# A minibinder for Down syndrome cell adhesion molecule-like

The binder covers an extended surface of the target, Down syndrome cell adhesion molecule-like: beta strands bearing hydrophobic side chains, bordered by proline-containing loops.

Target sequence: PDGPPQEVHLEPISSQSIRVTWKAPKKHLQNGIIRGYQIGYREYSTGGNFQFNIISIDTTGDSEVYTLDNLHKFTQYGLVVQACNRAGTGPSSQEIITTTLEDVPSYPPENVQAIATSPESISISWSTLSKEALNGILQGFRVIYWANLMDG

Starting binder: MLEIGEWELIKAEPTKLDGKPAKELIFSNKKGDELTFYVYVFDPKSSSPVKRENARTEYYFYN

This is the structural model for those sequences.
Amino acid sequence: PDGPPQEVHLEPISSQSIRVTWKAPKKHLQNGIIRGYQIGYREYSTGGNFQFNIISIDTTGDSEVYTLDNLHKFTQYGLVVQACNRAGTGPSSQEIITTTLEDVPSYPPENVQAIATSPESISISWSTLSKEALNGILQGFRVIYWANLMDG
Amino acid sequence: MLEIGEWELIKAEPTKLDGKPAKELIFSNKKGDELTFYVYVFDPKSSSPVKRENARTEYYFYN
């Protein structure tokens, strides 16, 4: 094909998956029957090489959908789509960006320390998690506590 | 560090509360009373994973 897929849209649907939708290239740029597509993606912040998934199609529908999964949590990805005919692969769509959804942190707060400071008080301190382990926007921390008294 | 009162830290271990990573701390005194603490990252979309009537909750918000 001499033209890219049209109307490429991204919808993050989980912390590790993105739904990709697009339309075929303009008919006069297809230069034959479209047999499939390639979806290229990369972690956008690292600027690395694209990884491509190949998609074969059986239909001539106007719209296509594909779910890209096994992605990193709360991570920004850039995606492109290319159409394929018998002669080969056409040009890439414009790179578009989205971020996978938030998930629970990978581990508890680091360096948790606690010291009894009086018969009625305990001091607790901790460190925040690395950005990679938060899997989301840090909004704060919670401390929950209770006592089990011997007589009541 | 100051040694204070009757309370001694007897446990400090990672755990999970309703799928959320937390640090569990348990203090004991000479009478056998226990204080239990959990420290974890706040999730405004989730209810408290601890369902005890005498539980108290403190929030520490990040700006």

All structures and binding outcomes here are computed predictions, and none has been measured.

The binder has 63 residues, so every residue numbered above 100 is the target's. Binder strands 3 and 4 flank the target strand running from Gln139 to Asn148 and pair with its backbone, while strand 2 contributes side chains. Each mutant is compared with the parent sequence, the best design so far, and its changes carry forward only if it does better.

## Tyrosine 38 to asparagine, phenylalanine 42 to valine

Problem: On binder strand 3, Tyr38 rests on target Trp146, and Phe42 covers Gly140 through Arg142. Are these changes bad news for predicted binding?

Solution: No, they are good news, and this mutant becomes the parent sequence. Both positions keep their backbone hydrogen bonds, Val42 adds Gln139, and neighboring Val41 reaches Pro109 and Leu129. Smaller side chains may let the strand settle closer, though neither change can take sole credit.

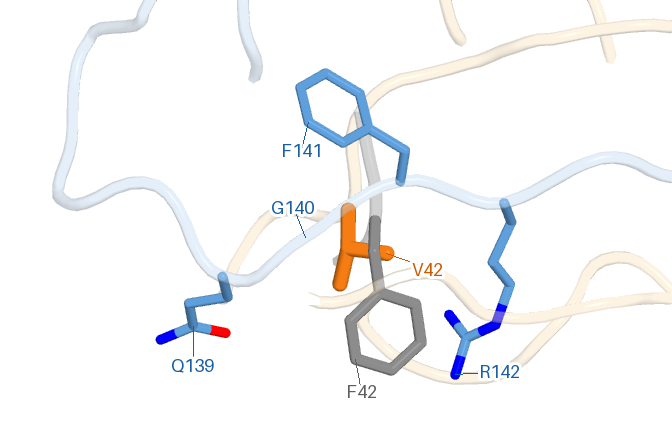
Phenylalanine 42 to valine, with the old side chain gray, the new one orange and target Gln139 through Arg142 blue. Only one of the repeated predictions is pictured each time, with dashes for its possible hydrogen bonds; the text follows the consensus of the predictions, so the two can differ.

## Valine 41 to glutamine, asparagine 54 to valine

Problem: Val41, on binder strand 3, nestles among target Pro105, Pro109, Leu129 and Phe141; loop residue Asn54 grazes Tyr145 and Trp146. Is this mutant a predicted upgrade over the parent sequence?

Solution: No, it is a large downgrade, and the binder cannot be placed reliably. Burying a polar amide in a hydrophobic pocket is the likelier cause.

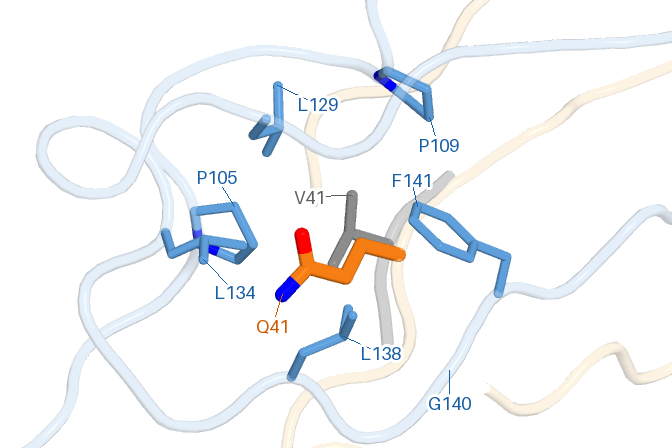
Valine 41 to glutamine, among target Pro105, Pro109, Leu129 and Phe141.

## Alanine 22 to threonine, tyrosine 60 to phenylalanine, tyrosine 62 to proline

Problem: Binder Ala22, on strand 2, brushes target Pro108. Tyr60, on strand 4, lies against Trp126 and Val143, and loop residue Tyr62 meets Phe141. Is predicted binding gained or reduced?

Solution: Gained, and all three changes carry forward. Thr22 remains peripheral, Phe60 keeps tyrosine's contacts, and Pro62 lies along Leu138, Gln139 and Gly140. Removing a hydroxyl from hydrophobic surroundings may help, as may proline's rigidity.

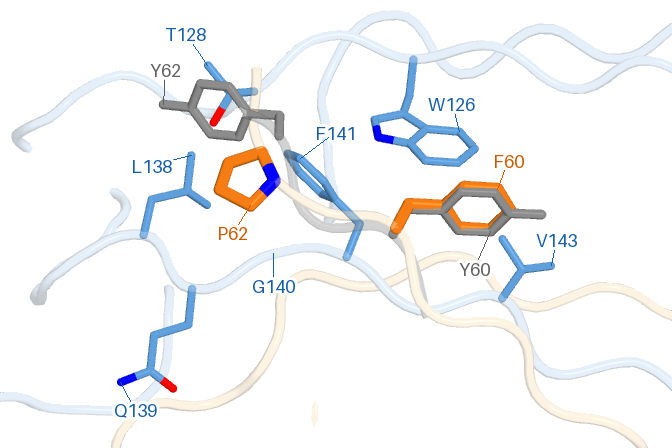
Tyrosine 60 to phenylalanine and tyrosine 62 to proline, with target Trp126, Leu138, Gln139, Phe141 and Val143.

## Glutamate 34 to valine, lysine 45 to leucine

Problem: Glu34, on binder strand 3, pairs with the backbone of target Asn148. Loop residue Lys45 touches Glu102 and forms a salt bridge with Asp103. Are these changes bad news for modelled binding?

Solution: No, neither good nor bad, so the parent sequence stays. Val34 preserves the pairing, and Leu45 still touches Asp103. The lost salt bridge seems dispensable.

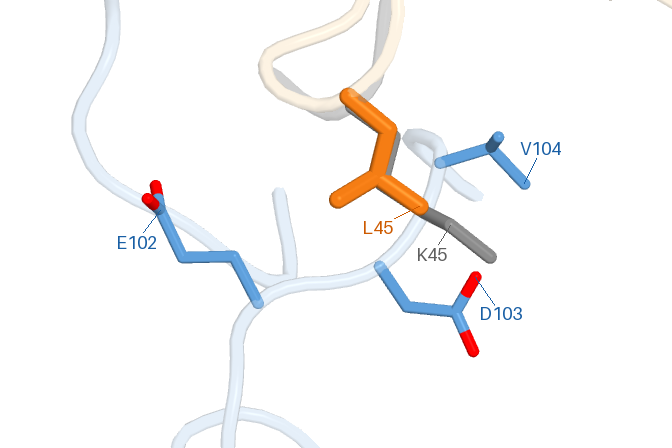
Lysine 45 to leucine, beside target Glu102, Asp103 and Val104.

## Leucine 9 to methionine, phenylalanine 60 to leucine

Problem: Leu9, on binder strand 1, skims target Ala114, while Phe60 presses against Trp126 and Val143. Is this mutant an upgrade for predicted binding?

Solution: No, it is a downgrade. Met9 stays marginal, and Leu60 keeps Trp126 but loses Val143. Leucine probably cannot span both as a ring does.

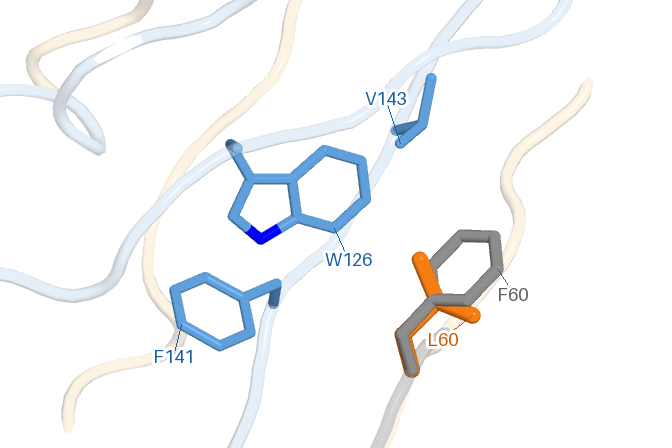
Phenylalanine 60 to leucine, with target Trp126, Phe141 and Val143.

## Lysine 23 to valine, aspartate 43 to threonine

Problem: Lys23, on binder strand 2, touches target Val112, and loop residue Asp43 touches Val104. Is computed binding gained or reduced?

Solution: Gained, and both changes enter the parent sequence. Val23 contacts Pro108 and Val112, Thr43 meets Pro105 and Ile137, and Val42 adds a backbone hydrogen bond with Gln139. Compact, uncharged side chains plausibly suit these nonpolar patches, though their separate contributions are unknown.

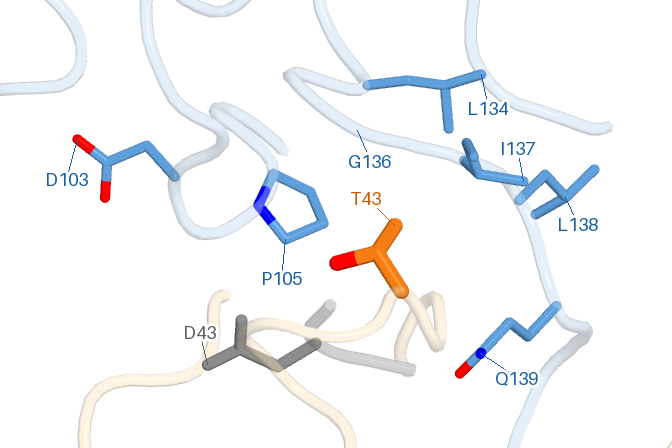
Aspartate 43 to threonine, near target Asp103, Pro105 and Ile137.

## Glutamate 34 to leucine, tyrosine 40 to glutamate

Problem: On binder strand 3, Glu34 pairs with target Asn148, while Tyr40 lies against Arg142 and hydrogen-bonds to it. Is this mutant bad news for predicted binding?

Solution: Yes, it is. Leu34 keeps the pairing and Glu40 forms a salt bridge with Arg142, but binder Lys20 now sits near that arginine. Repulsion between these positive charges and loss of the ring may outweigh the bridge.

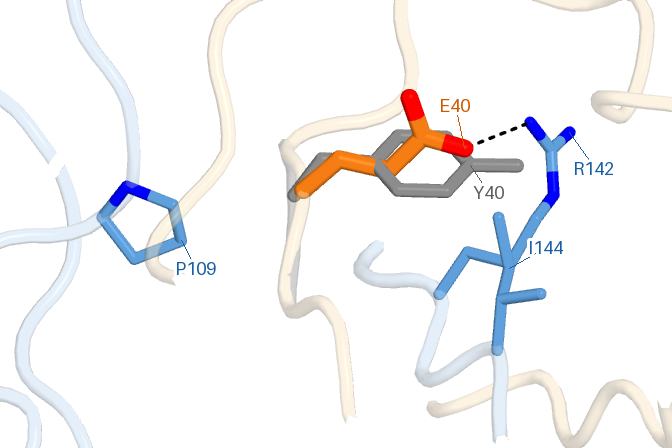
Tyrosine 40 to glutamate, with target Pro109, Arg142 and Ile144.

## Leucine 9 to valine, leucine 25 to methionine, leucine 35 to alanine

Problem: Binder Leu9 grazes target Ala114. Leu25, on strand 2, covers Val112, Ala114 and Ile124, and Leu35, on strand 3, covers Ala147. Is this mutant a predicted upgrade?

Solution: No, it is a steep downgrade. Val9 has no lasting contact, Met25 retains leucine's partners, and Ala35 hardly reaches the target. Shortening two leucines may leave gaps at the interface or within the binder.

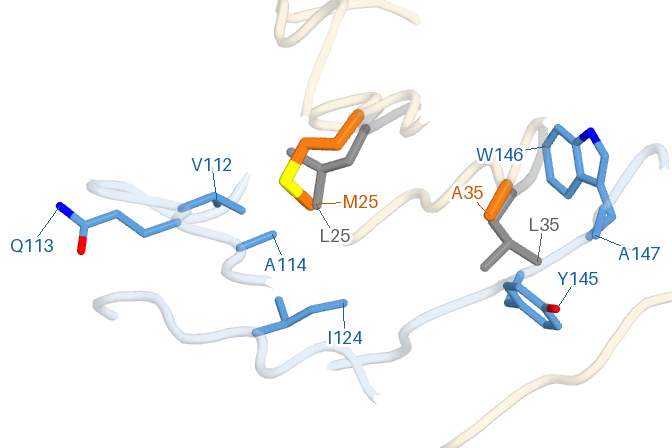
Leucine 25 to methionine and leucine 35 to alanine, with target Val112, Ala114, Ile124 and Ala147.

## Isoleucine 4 to leucine, aspartate 33 to leucine

Problem: Binder loop residue Ile4 has no consistent partner. Asp33, on strand 3, touches target Leu149 and hydrogen-bonds to the Met150 backbone. Is predicted binding gained or reduced?

Solution: Neither; it is about unchanged. Leu4 reaches Pro119 and Glu120, and Leu33 keeps Leu149. Binder Gly32 now bonds to Met150, perhaps compensating for the aspartate.

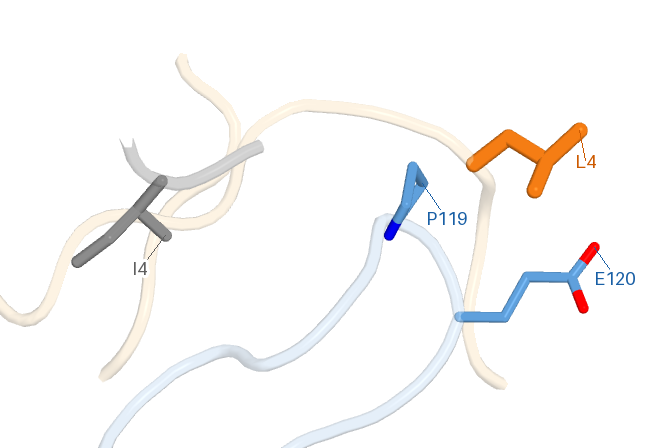
Isoleucine 4 to leucine, near target Pro119 and Glu120, with the old binder overlaid on the new pose.

## Isoleucine 4 to lysine, valine 41 to isoleucine, lysine 45 to leucine

Problem: Binder Ile4 lacks a steady partner, Val41 occupies the pocket by target Phe141, and Lys45 lies along Glu102 through Val104. Are these changes bad news for expected binding?

Solution: Yes, they are. Lys4 reaches Pro119 and Glu120, Leu45 loses Val104, and Ile41 adds Leu134, while binder Val39 loses Pro109. Since earlier mutants tolerate changes at positions 4 and 45, crowding at 41 is a reasonable suspect.

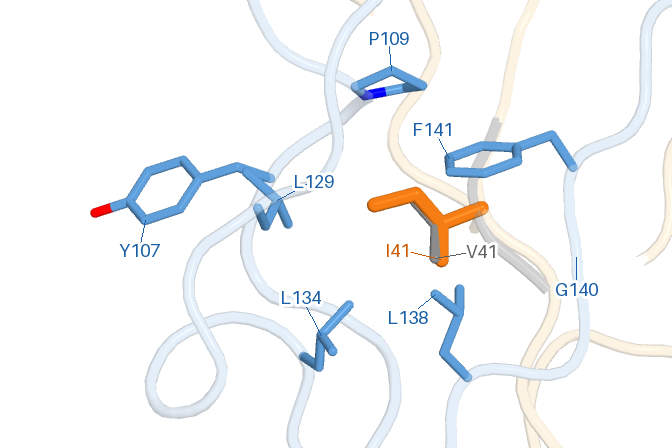
Valine 41 to isoleucine, among target Pro109, Leu129, Leu134 and Phe141.

## Valine 41 to leucine, arginine 52 to phenylalanine, arginine 56 to glycine

Problem: Binder Val41 fills its pocket, loop residue Arg52 rests on target Trp146, and Arg56, on strand 4, pairs with Tyr145. Is this mutant an upgrade for modelled binding?

Solution: No, it is a downgrade. Leu41 trades Leu129 for Pro108, Leu134 and Leu138, and Val39 again loses Pro109. Phe52 shifts to Ile144, and Gly56 gives up its pairing. Bulk at 41 may displace strand 3, while glycine may loosen strand 4.

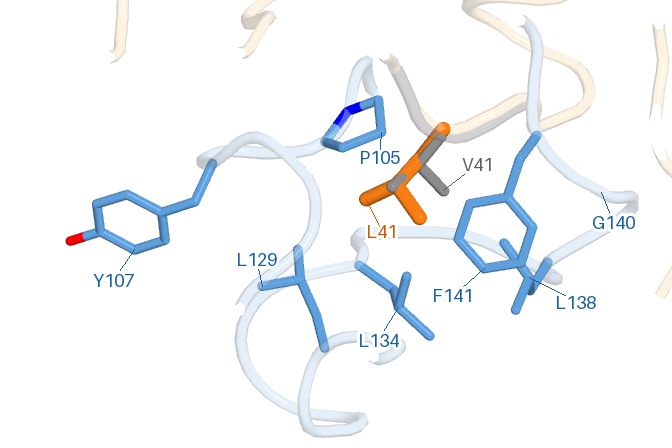
Valine 41 to leucine, among target Pro105, Leu129, Leu134, Leu138 and Phe141.

## Proline 44 to leucine, arginine 56 to alanine

Problem: Binder loop residue Pro44 touches target Glu102 and Gln139, and Arg56 lies against Tyr145, pairing with its backbone. Is predicted binding gained or reduced?

Solution: Neither; it stays about level. Leu44 keeps Glu102, and Ala56 meets Ile144 and Trp146. Binder Thr57 takes over the Tyr145 pairing, which probably cushions the change.

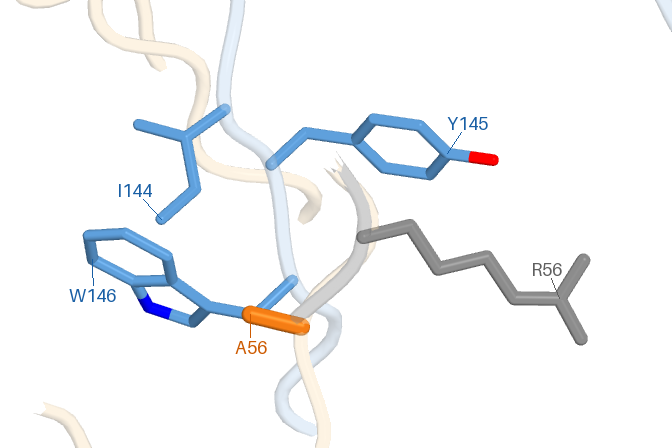
Arginine 56 to alanine, beside target Ile144, Tyr145 and Trp146.

## Tryptophan 7 to tyrosine, threonine 43 to methionine

Problem: In the binder's loops, Trp7 hydrogen-bonds to the backbone of target Pro119, and Thr43 sits against Pro105 and Ile137. Is this mutant bad news for computed binding?

Solution: Yes, very bad news. Tyr7 loses the bond and only brushes Ala116, while Met43 adds Leu134, Gly136 and Leu138. Despite its extra contacts, methionine may be too long for this site; the missing tryptophan could matter too.

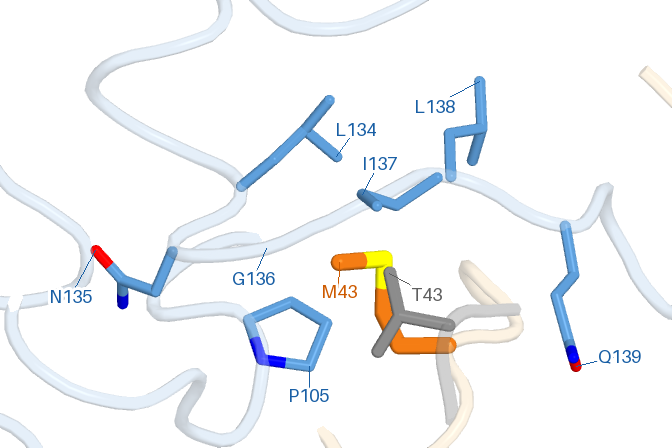
Threonine 43 to methionine, with target Pro105 and Leu134 through Gln139.

## Aspartate 33 to valine, threonine 43 to histidine

Problem: Binder Asp33 engages target Leu149 and Met150, and Thr43 touches Pro105 and Ile137. Is this mutant a predicted upgrade over the parent sequence?

Solution: No, it is a downgrade. Val33 makes only glancing contact. His43 hydrogen-bonds to the backbones of Asp103 and Leu134 but leaves Ile137. As in the methionine mutant, Tyr40 loses its side-chain bond to Arg142, suggesting that bulk at 43 disturbs the adjoining strand.

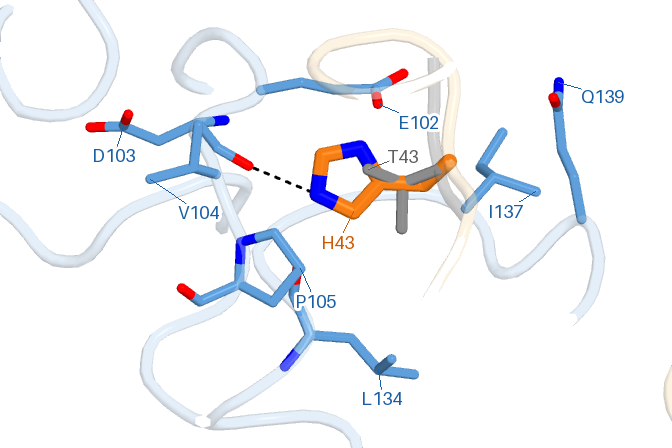
Threonine 43 to histidine, with target Asp103, Pro105, Leu134 and Ile137.

## Phenylalanine 27 to histidine, tyrosine 40 to valine, asparagine 54 to glutamate

Problem: Phe27, on binder strand 2, covers target Ala114, Ile115 and Ile122. Tyr40 holds Arg142, and Asn54 skims Tyr145 and Trp146. Is predicted binding gained or reduced?

Solution: Greatly reduced. His27 loses Ile115, nearby Leu25 loses Ala114 and Ile124, Val40 keeps only its backbone pairing, and Glu54 finds no stable partner. Weakened packing at both aromatic sites is a likely explanation.

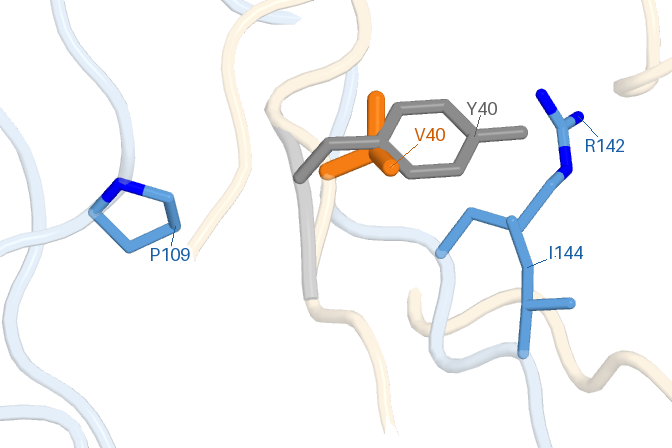
Tyrosine 40 to valine, with target Pro109, Arg142 and Ile144.

## Lysine 45 to valine, serine 48 to asparagine

Problem: In a binder loop, Lys45 runs along target Glu102 through Val104, and Ser48 grazes Arg142. Are these changes bad news for predicted binding?

Solution: No, neither good nor bad. Both new residues keep the old contacts, suggesting tolerant positions. Tyr40 loses its side-chain bond to Arg142, so that bond alone seems inessential.

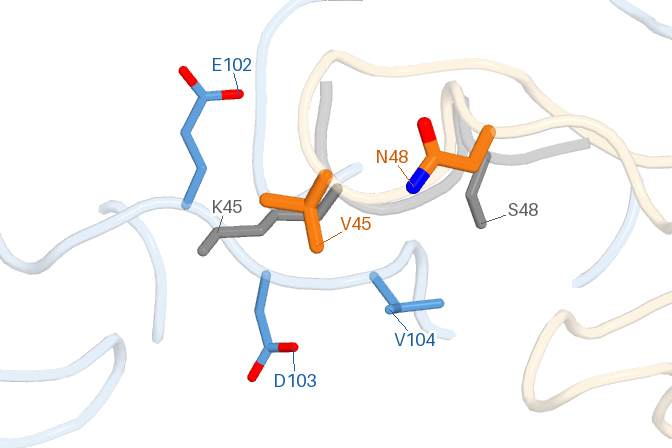
Lysine 45 to valine and serine 48 to asparagine, with target Glu102, Asp103 and Val104.

## Isoleucine 4 to methionine, valine 39 to glutamate, proline 62 to asparagine

Problem: Val39, on binder strand 3, sits among target Pro109, Trp126 and Val143. Pro62 touches Leu138 and Gln139, while Ile4 has no regular contact. Is this mutant a predicted upgrade?

Solution: No, it is a severe downgrade, and no trustworthy bound arrangement emerges. Burying a charge at 39 is the most plausible cause, though the other changes may contribute.

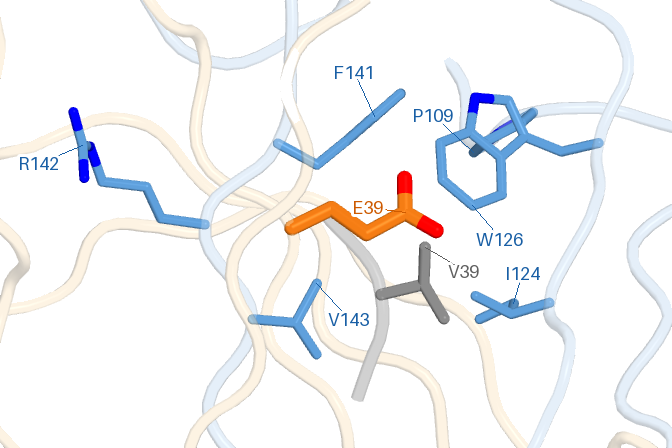
Valine 39 to glutamate, among target Pro109, Trp126 and Val143.

## What this target wants from a binder

The best design comes from the sixth mutant and is predicted to bind far better than the starting binder. Its accumulated changes give it Thr22, Val23, Asn38, Val42, Thr43, Phe60 and Pro62.

Final binder: MLEIGEWELIKAEPTKLDGKPTVELIFSNKKGDELTFNVYVVTPKSSSPVKRENARTEYFFPN

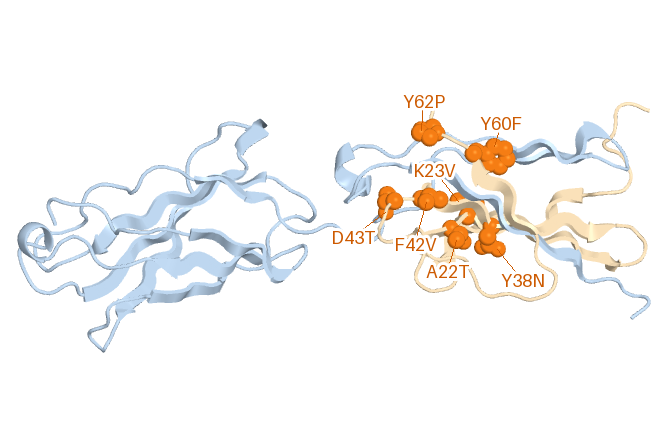
The whole final complex, with the target pale blue, the binder pale orange and side chains that differ from the start as orange spheres.

The predictions favor backbone pairing along both edges of the target's Gln139 to Asn148 strand, supported by closely fitted hydrophobic side chains. On the binder, that means valines at 39 and 41 facing the patch around target Pro109, Trp126 and Phe141, and compact, uncharged residues at 23, 42 and 43. Rings appear to suit position 60 against Trp126 and Val143, 40 against Arg142, and 27 against Ile115 and Ile122. Binder Trp7, Leu25, Leu35 and Pro62 also seem worth keeping, whereas 44, 45 and 48 tolerate the replacements tried.

The predictions disfavor polar or charged residues at 39 and 41, extra bulk at 41 and 43, and trimming the side chains at 35, 40 and 60. Because every mutant combines changes, each preference is an inference. Together they suggest that a side chain's fit matters more here than how many neighbors it touches.